# Designing a minibinder for a CENP-V/GFA domain protein

The target is a CENP-V/GFA domain-containing protein from Pleosporales.

Target sequence: MSNEEFPHLPTFDPSDSQTYSAICHCGTVQYTVTLSPPLAKQKVVECNCSICSRNGYLLVYPLREQVDIKSGEEALKSYSFGIKRNRHLFCGRCGSSVFFDPRMPEFGESPDIFPVNVRMFKDVNLKELQIVHWDGLNKSRFVDSEHLQ

Starting binder: MEKFEFEMIVKLKKGRKADVKVKQESPYMIQMDAEVYSKKGKLLLAWIEPVMMKPENMIPEKSKKFVKRNVKEVVRNNLDNQ

Predicted complex (target, then binder):
Amino acid sequence: MSNEEFPHLPTFDPSDSQTYSAICHCGTVQYTVTLSPPLAKQKVVECNCSICSRNGYLLVYPLREQVDIKSGEEALKSYSFGIKRNRHLFCGRCGSSVFFDPRMPEFGESPDIFPVNVRMFKDVNLKELQIVHWDGLNKSRFVDSEHLQ
Amino acid sequence: MEKFEFEMIVKLKKGRKADVKVKQESPYMIQMDAEVYSKKGKLLLAWIEPVMMKPENMIPEKSKKFVKRNVKEVVRNNLDNQ
């Protein structure tokens, strides 16, 4: 796991993009995600850190502007811990883990990424995804999270 | 190009300071290892995090600017908002 390449930020090319419909289990939260390149050409990240493993994240890293929440945004709840910047967004009705919002500072040095859980995508065969395993357990740590061992 | 690595100190409110080690891990990512100390030298916070950066900002000057701001945000969230 320690030698796996982390997916780079997507290079947006409108001629090589695809929009996906996504929904939580109960249908309250509905949104679209435009990916460039399309999902089949991307490496999807499965991280082993405590929160990602518990939430079952299969993540791609669009910019916030590539995600369009169509309905149910008001039903989303958030959870934060550790550095207390990242927001883990889930449907307050069904509990589906929908988004990971790192809330990168607005300084311009970092992209405004808005990771999405591919498990919510409609009409996607999850077994065909190209999975990259990321060792977040050792590469993302806050001192007071030892209880999650 | 050679991946960069550096250490820096961030001065904070209330006489606090952060000691930060920064290493470029890829064309898009730095790794931060931060320790925040009180005016009297007590360890208050410690964390390790990967941070995505725009490729054009993967240079030490831009990374230092980001790190200073990011450390101040984490300190605000964990020490000042109690």

All structures and effects described here are computed predictions, unconfirmed by experiment.

## 1. Positions 3, 46, 49 and 54

What happens if we change the binder's Lys3 to Leu, Ala46 to Glu, Glu49 to Leu and Lys54 to Phe?

The variant is predicted to bind far more weakly than the start, which remains the running best. Originally, binder strand residue Glu49 forms a salt bridge with target Arg85, while binder loop residue Lys54 lies along target Gly108 to Pro111, hydrogen bonding to the backbone. Leucine and phenylalanine cannot make polar side-chain bonds, a plausible cost, though the variant cannot be placed reliably.

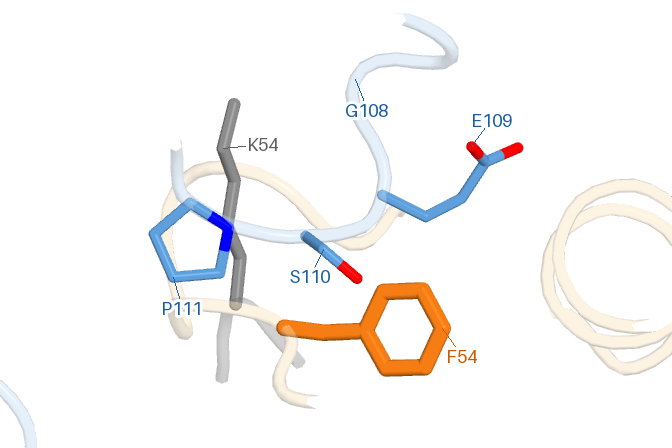
Lys54 to Phe, overlaid on the earlier pose near target Gly108 to Pro111, with the old side chain gray, the new orange and the target blue. The close-ups each come from a single predicted structure, whose polar contacts are dashed; the description keeps to bonds found in a majority of the models.

## 2. Positions 47, 49, 50 and 69

How does the binder fare with Trp47 to Phe, Glu49 to Gln, Pro50 to Leu and Arg69 to Leu?

These substitutions are predicted to diminish binding greatly. In the running best, Trp47 rests against target Ile83 and Phe142, Pro50 meets target Ser140, and helix residue Arg69 pairs with target Glu109. The new contacts are uncertain, but neutralizing Glu49 and Arg69 rules out their salt bridges.

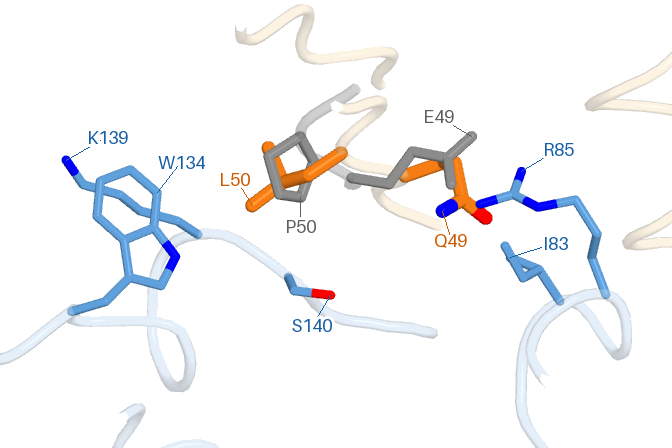
Glu49 to Gln and Pro50 to Leu, overlaid on the earlier pose near target Arg85 and Ser140.

## 3. Positions 57 and 74

What about Asn57 to Glu in a binder loop, with Val74 to Phe in the helix?

This pair is predicted to bind much more weakly, with no dependable placement. Asn57 normally hydrogen bonds to the backbone of target Gly108 and Glu109, and Val74 sits against target Ile83. The added negative charge might repel target Glu109, or the ring might crowd valine's site.

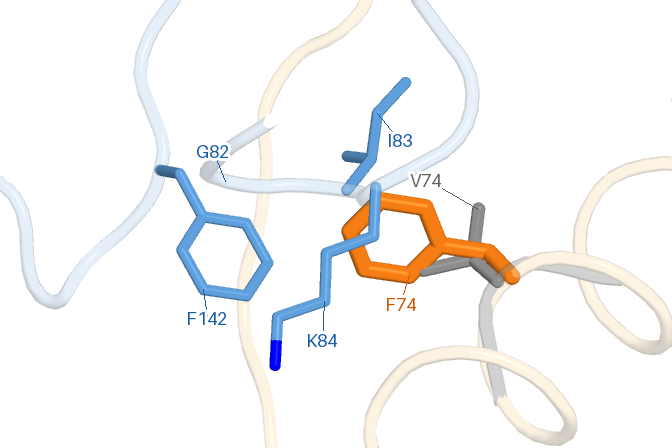
Val74 to Phe, overlaid on the earlier pose near target Ile83 and Lys84.

## 4. Positions 28 and 54

Suppose only binder loops change, with Tyr28 to Met and Lys54 to Met?

The change is predicted to diminish binding. Methionine offers neither the ring that Tyr28 lays against target His8 nor the amine with which Lys54 bonds to target Gly108. Either loss could matter, but the new arrangement is too uncertain to tell.

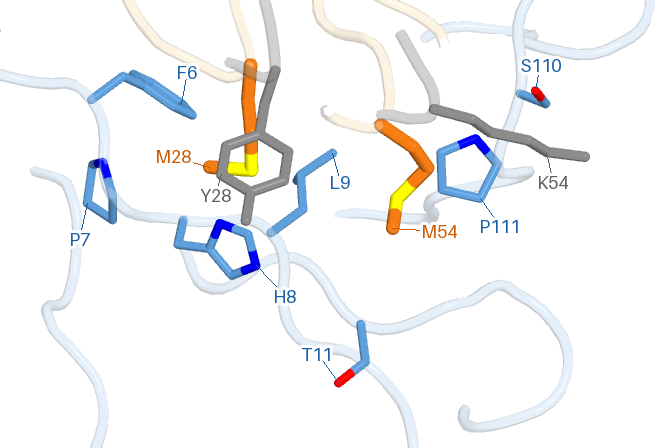
Lys54 to Met and Tyr28 to Met, with target His8, Ser110 and Pro111.

## 5. Positions 49, 52, 54 and 78

What follows from Glu49 to Met, Met52 to Ile, Lys54 to Leu and Asn78 to His?

The binder is predicted to bind far more weakly, and its position is unresolved. Beforehand, Met52 reaches from the strand to target Leu9 and Ile113, and Asn78 bonds to the backbone of target Ile83. Branched isoleucine may lack methionine's reach, and the salt bridge to target Arg85 is again forfeited.

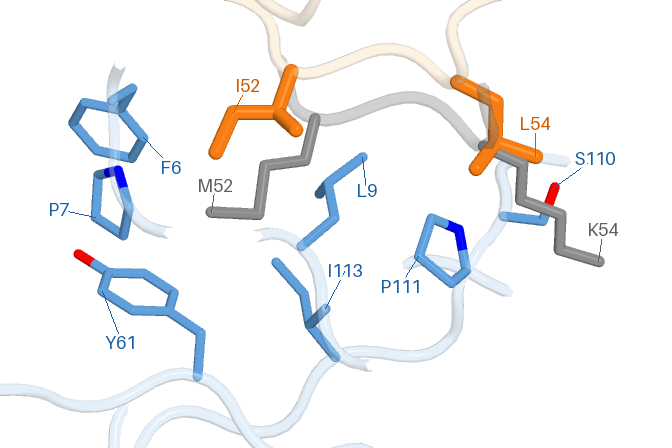
Met52 to Ile and Lys54 to Leu, with target Leu9, Pro111 and Ile113.

## 6. Positions 46, 49, 70 and 74

How do Ala46 to Trp, Glu49 to Met, Asn70 to Phe and Val74 to Trp affect the binder?

Together they are predicted to diminish binding sharply. Glu49 and Asn70 are both polar partners of target Arg85, and their replacements could leave its charge in greasy surroundings. The tryptophans may also be too bulky, although no trustworthy pose shows this.

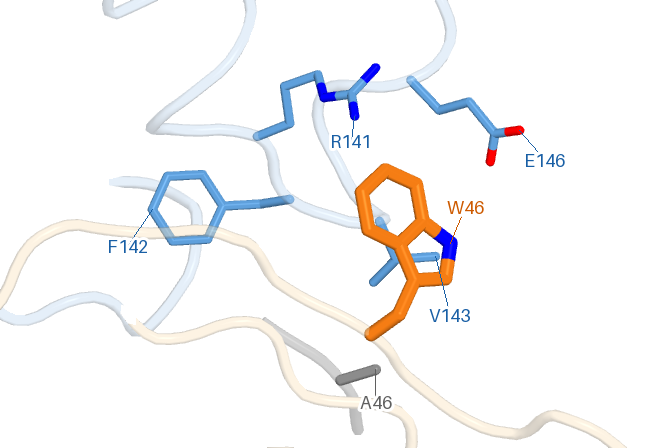
Ala46 to Trp, with target Arg141, Phe142 and Val143.

## 7. Positions 35, 45 and 46

What would you expect from Glu35 to Lys, Leu45 to Phe and Ala46 to Glu, all on binder strands?

This variant is predicted to bind more tightly and becomes the running best, carrying all three forward. Leu45 only grazed target Phe142, whereas Phe45 settles against target Ile83 and Val143. Glu46 loses alanine's backbone bond to target Val143, and position 35 makes no lasting contact either way. The ring's hydrophobic coverage is the likeliest explanation, but it is not tested alone.

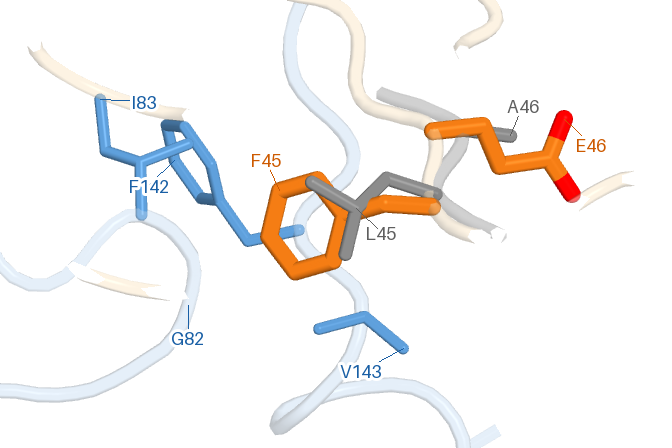
Ala46 to Glu and Leu45 to Phe, with target Ile83, Phe142 and Val143.

## 8. Positions 45, 49, 52 and 54

Where do Phe45 to Leu, Glu49 to Met, Met52 to Ile and Lys54 to Leu take this binder?

It is predicted to bind more weakly, in a shifted pose. In the running best, Met52 nestles among target Phe6, Leu9, Tyr61, Pro111 and Ile113, but Ile52 and Leu54 both disengage. Met49 trades the salt bridge for a backbone bond to target Lys139, and Leu45 moves to target Phe142 and Asp144. New hydrogen bonds elsewhere apparently fail to compensate.

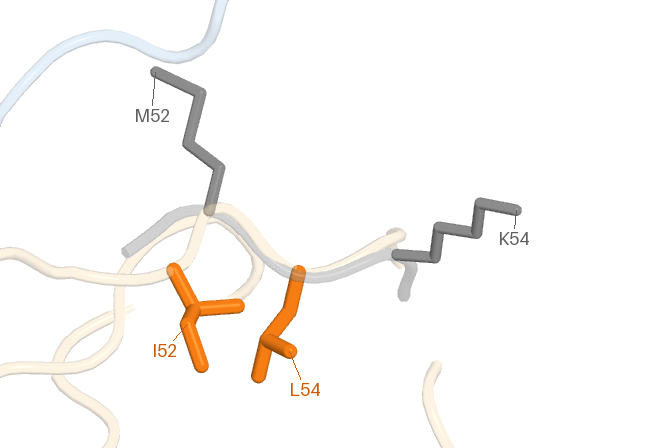
Met52 to Ile and Lys54 to Leu, with the old binder overlaid on the new pose.

## 9. Positions 52, 57, 62 and 74

And if the binder takes Met52 to Trp, Asn57 to Thr, Lys62 to Tyr and Val74 to Met?

That set is predicted to diminish binding severely, leaving no reliable pose. Rigid tryptophan may not fit where flexible Met52 does, and threonine may miss Asn57's bonds to the target backbone. Lys62 only brushed target Glu109, while replacing Val74 could disturb the fit against target Ile83.

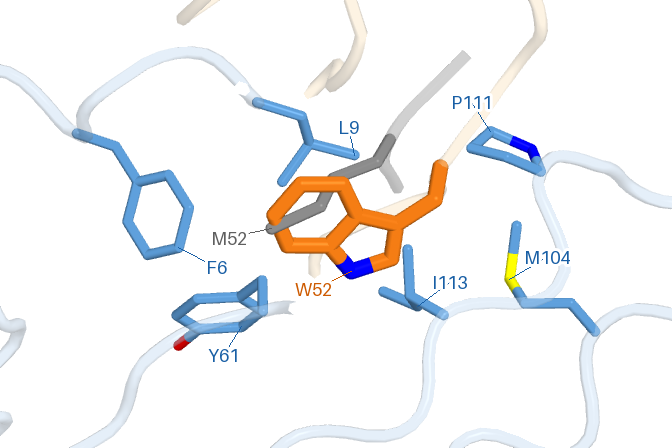
Met52 to Trp, with target Phe6, Leu9, Tyr61 and Ile113.

## 10. Positions 29, 52, 66 and 69

What comes of Met29 to Ser, Met52 to Tyr, Phe66 to Lys and Arg69 to Lys?

The resulting binder is predicted to bind more weakly. Ser29 gives up target Phe6 and Trp134, and Tyr52 retains only target Phe6. Neither lysine holds the target's Met104 to Glu109 stretch as its predecessor did. The pose shifts and binder Glu49 loses its salt bridge, perhaps because hydrophobic support has gone.

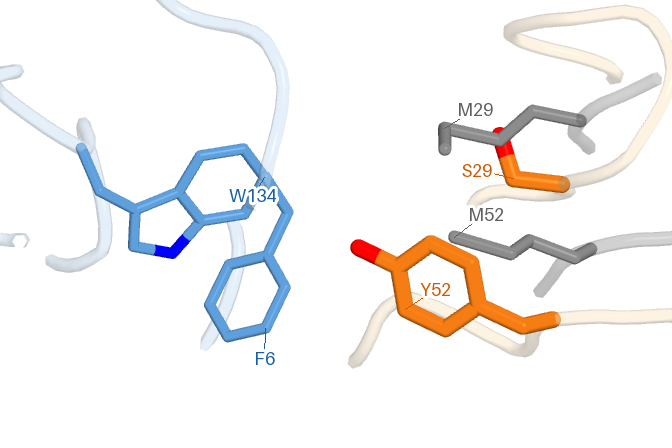
Met52 to Tyr and Met29 to Ser near target Phe6 and Trp134, with the old binder overlaid on the new pose.

## 11. Positions 49, 52 and 73

How does the binder respond to Glu49 to Gln, Met52 to Ile and Glu73 to Ile?

The combination is predicted to diminish binding. Gln49 resembles glutamate in shape but only skims target Arg85, suggesting that charge matters here. Ile52 keeps just target Phe6 from methionine's cluster. Ile73 sits more firmly against target Phe107, seemingly too small a return.

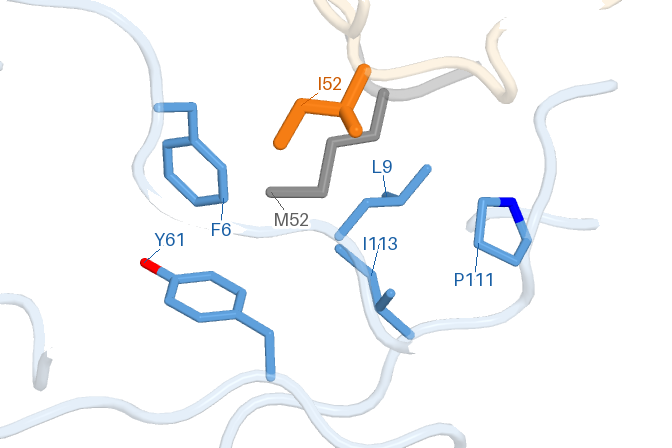
Met52 to Ile, with target Phe6, Leu9, Tyr61 and Ile113.

## 12. Positions 48, 54, 57 and 78

What do Ile48 to Tyr, Lys54 to His, Asn57 to Lys and Asn78 to Tyr do for the binder?

They are predicted to boost binding, and all four enter the running best. Tyr48 keeps the backbone bond to target Arg141 and extends over target Lys139 and Ser140. Lys57 exchanges hydrogen bonds for a salt bridge with target Glu109, and Tyr78 loses its hydrogen bond but reaches target Val143. His54 retains only target Ser110 and Pro111, so lysine appears dispensable there. Broader aromatic contact and charge pairing may share the credit.

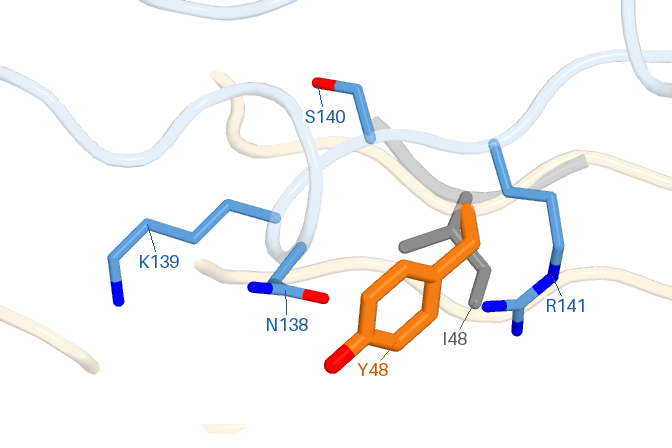
Ile48 to Tyr, with target Lys139, Ser140 and Arg141.

## 13. Positions 28, 55, 66 and 77

Which way do Tyr28 to Arg, Pro55 to Asp, Phe66 to Tyr and Asn77 to Glu move the binder?

The variant is predicted to bind more weakly. Arg28 hydrogen bonds to target His8, and Glu77 pairs with target Arg103 in place of asparagine's bonds to the target backbone. However, the pose shifts: positions 28 and 55 leave target Leu9, Tyr66 disengages, and binder Phe45 loses target Ile83 and Val143. The lost packing may outweigh the new polar bonds.

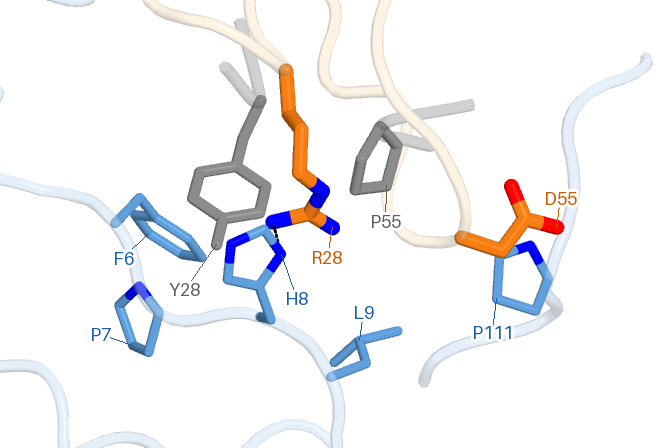
Tyr28 to Arg and Pro55 to Asp near target His8 and Leu9, with the old binder overlaid on the new pose.

## 14. Positions 54, 66 and 73

What is the effect of His54 to Asn, Phe66 to Leu and Glu73 to Phe?

These binder substitutions are predicted to diminish binding greatly. Local contacts hardly explain it: Asn54 bonds to target Glu109 and Ser110, Leu66 still meets target Glu109, and Phe73 adds target Lys84 and Arg85. The cost may lie in a shifted pose, which separates binder Phe45, Trp47 and Glu49 from target Ile83, Phe142 and Arg85, respectively.

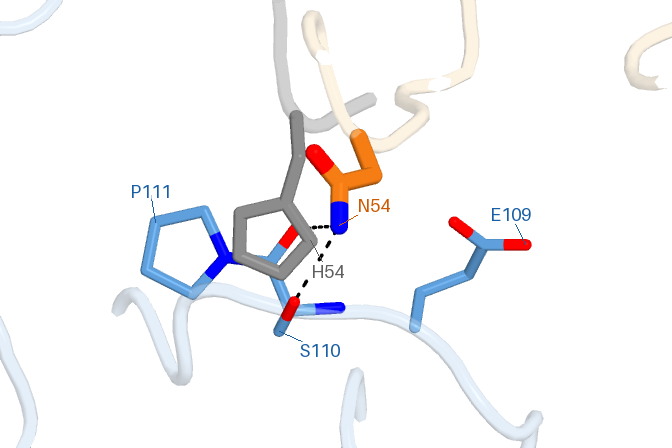
His54 to Asn, with target Glu109, Ser110 and Pro111.

## 15. Positions 49, 57 and 78

What if Glu49 to Met accompanies two reversions, Lys57 to Asn and Tyr78 to Asn?

This binder is predicted to bind far more weakly. Met49 lies against target Ile83 and Phe142, and Asn78 recovers its hydrogen bond, but the salt bridges to target Arg85 and Glu109 disappear. Binder Met52 also loses target Ser110 and Ile113, so several losses probably contribute.

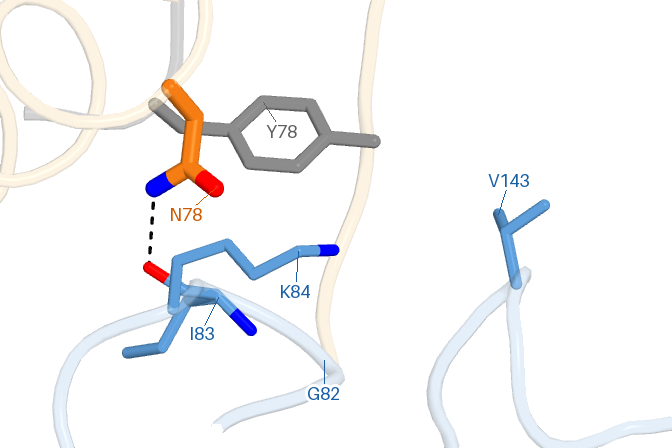
Tyr78 to Asn, with target Ile83, Lys84 and Val143.

## 16. Positions 3 and 53

How about Lys3 to Val and Met53 to Ala, both in binder loops?

The pair is predicted to boost binding, and both join the running best. Position 3 has no lasting target contact before or after. Met53 only grazed target Leu9 and Pro111, whereas Ala53 bonds backbone to backbone with target Ser110. A smaller side chain may let the chains approach, though neither substitution is isolated. Nearby, binder Met52 trades target Leu9 for target Met104, and binder Tyr48 loses some packing.

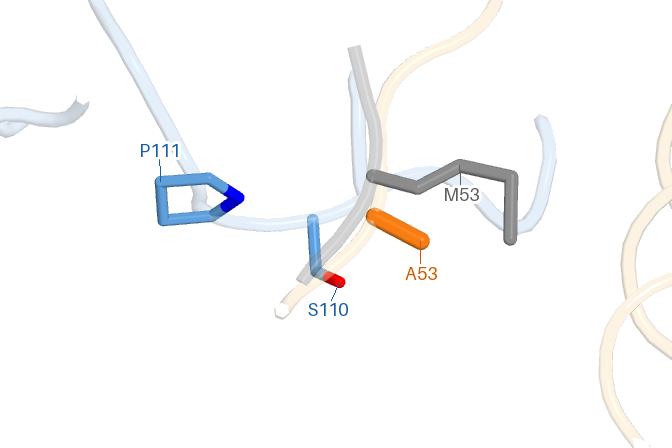
Met53 to Ala, with target Ser110 and Pro111.

## What does this target want from a binder?

The overall best combines the substitutions of variants 7, 12 and 16. It is predicted to bind far more tightly than the start, with a confidently modelled interface.

Final binder: MEVFEFEMIVKLKKGRKADVKVKQESPYMIQMDAKVYSKKGKLLFEWYEPVMAHPEKMIPEKSKKFVKRNVKEVVRNYLDNQ

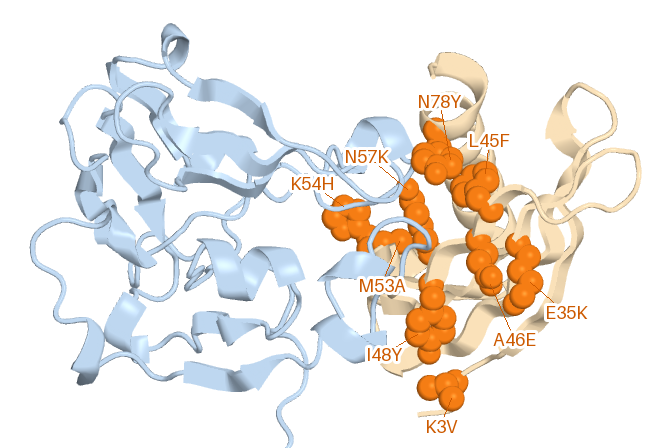
The whole final complex, with the target pale blue, the binder pale orange and side chains that differ from the start as orange spheres.

Because substitutions always came in groups, preferences at single positions are inferences. Along the binder's strand, the predictions favor aromatic rings: Phe45 and Trp47 against target Ile83, Trp47 also against target Phe142, and Tyr48 against target Lys139. They also favor a negative Glu49 for target Arg85 and a flexible, hydrophobic Met52 for target Phe6 and Met104. Every variant replacing Glu49 or Met52 is predicted to bind more weakly.

In the binder's loops, they favor a small Ala53 and His54 beside target Ser110, with the rings of Tyr28 and Pro55 against target Leu9. Along the helix, they favor compact Val74, hydrogen-bonding Asn77 and aromatic Tyr78 around target Ile83.

The predictions argue against enlarging binder Val74, putting Phe, Met or Leu at position 54, or replacing Phe66, although that residue is not among the final contacts. They also discourage gaining a local contact at the price of moving the binder's strand off its partners.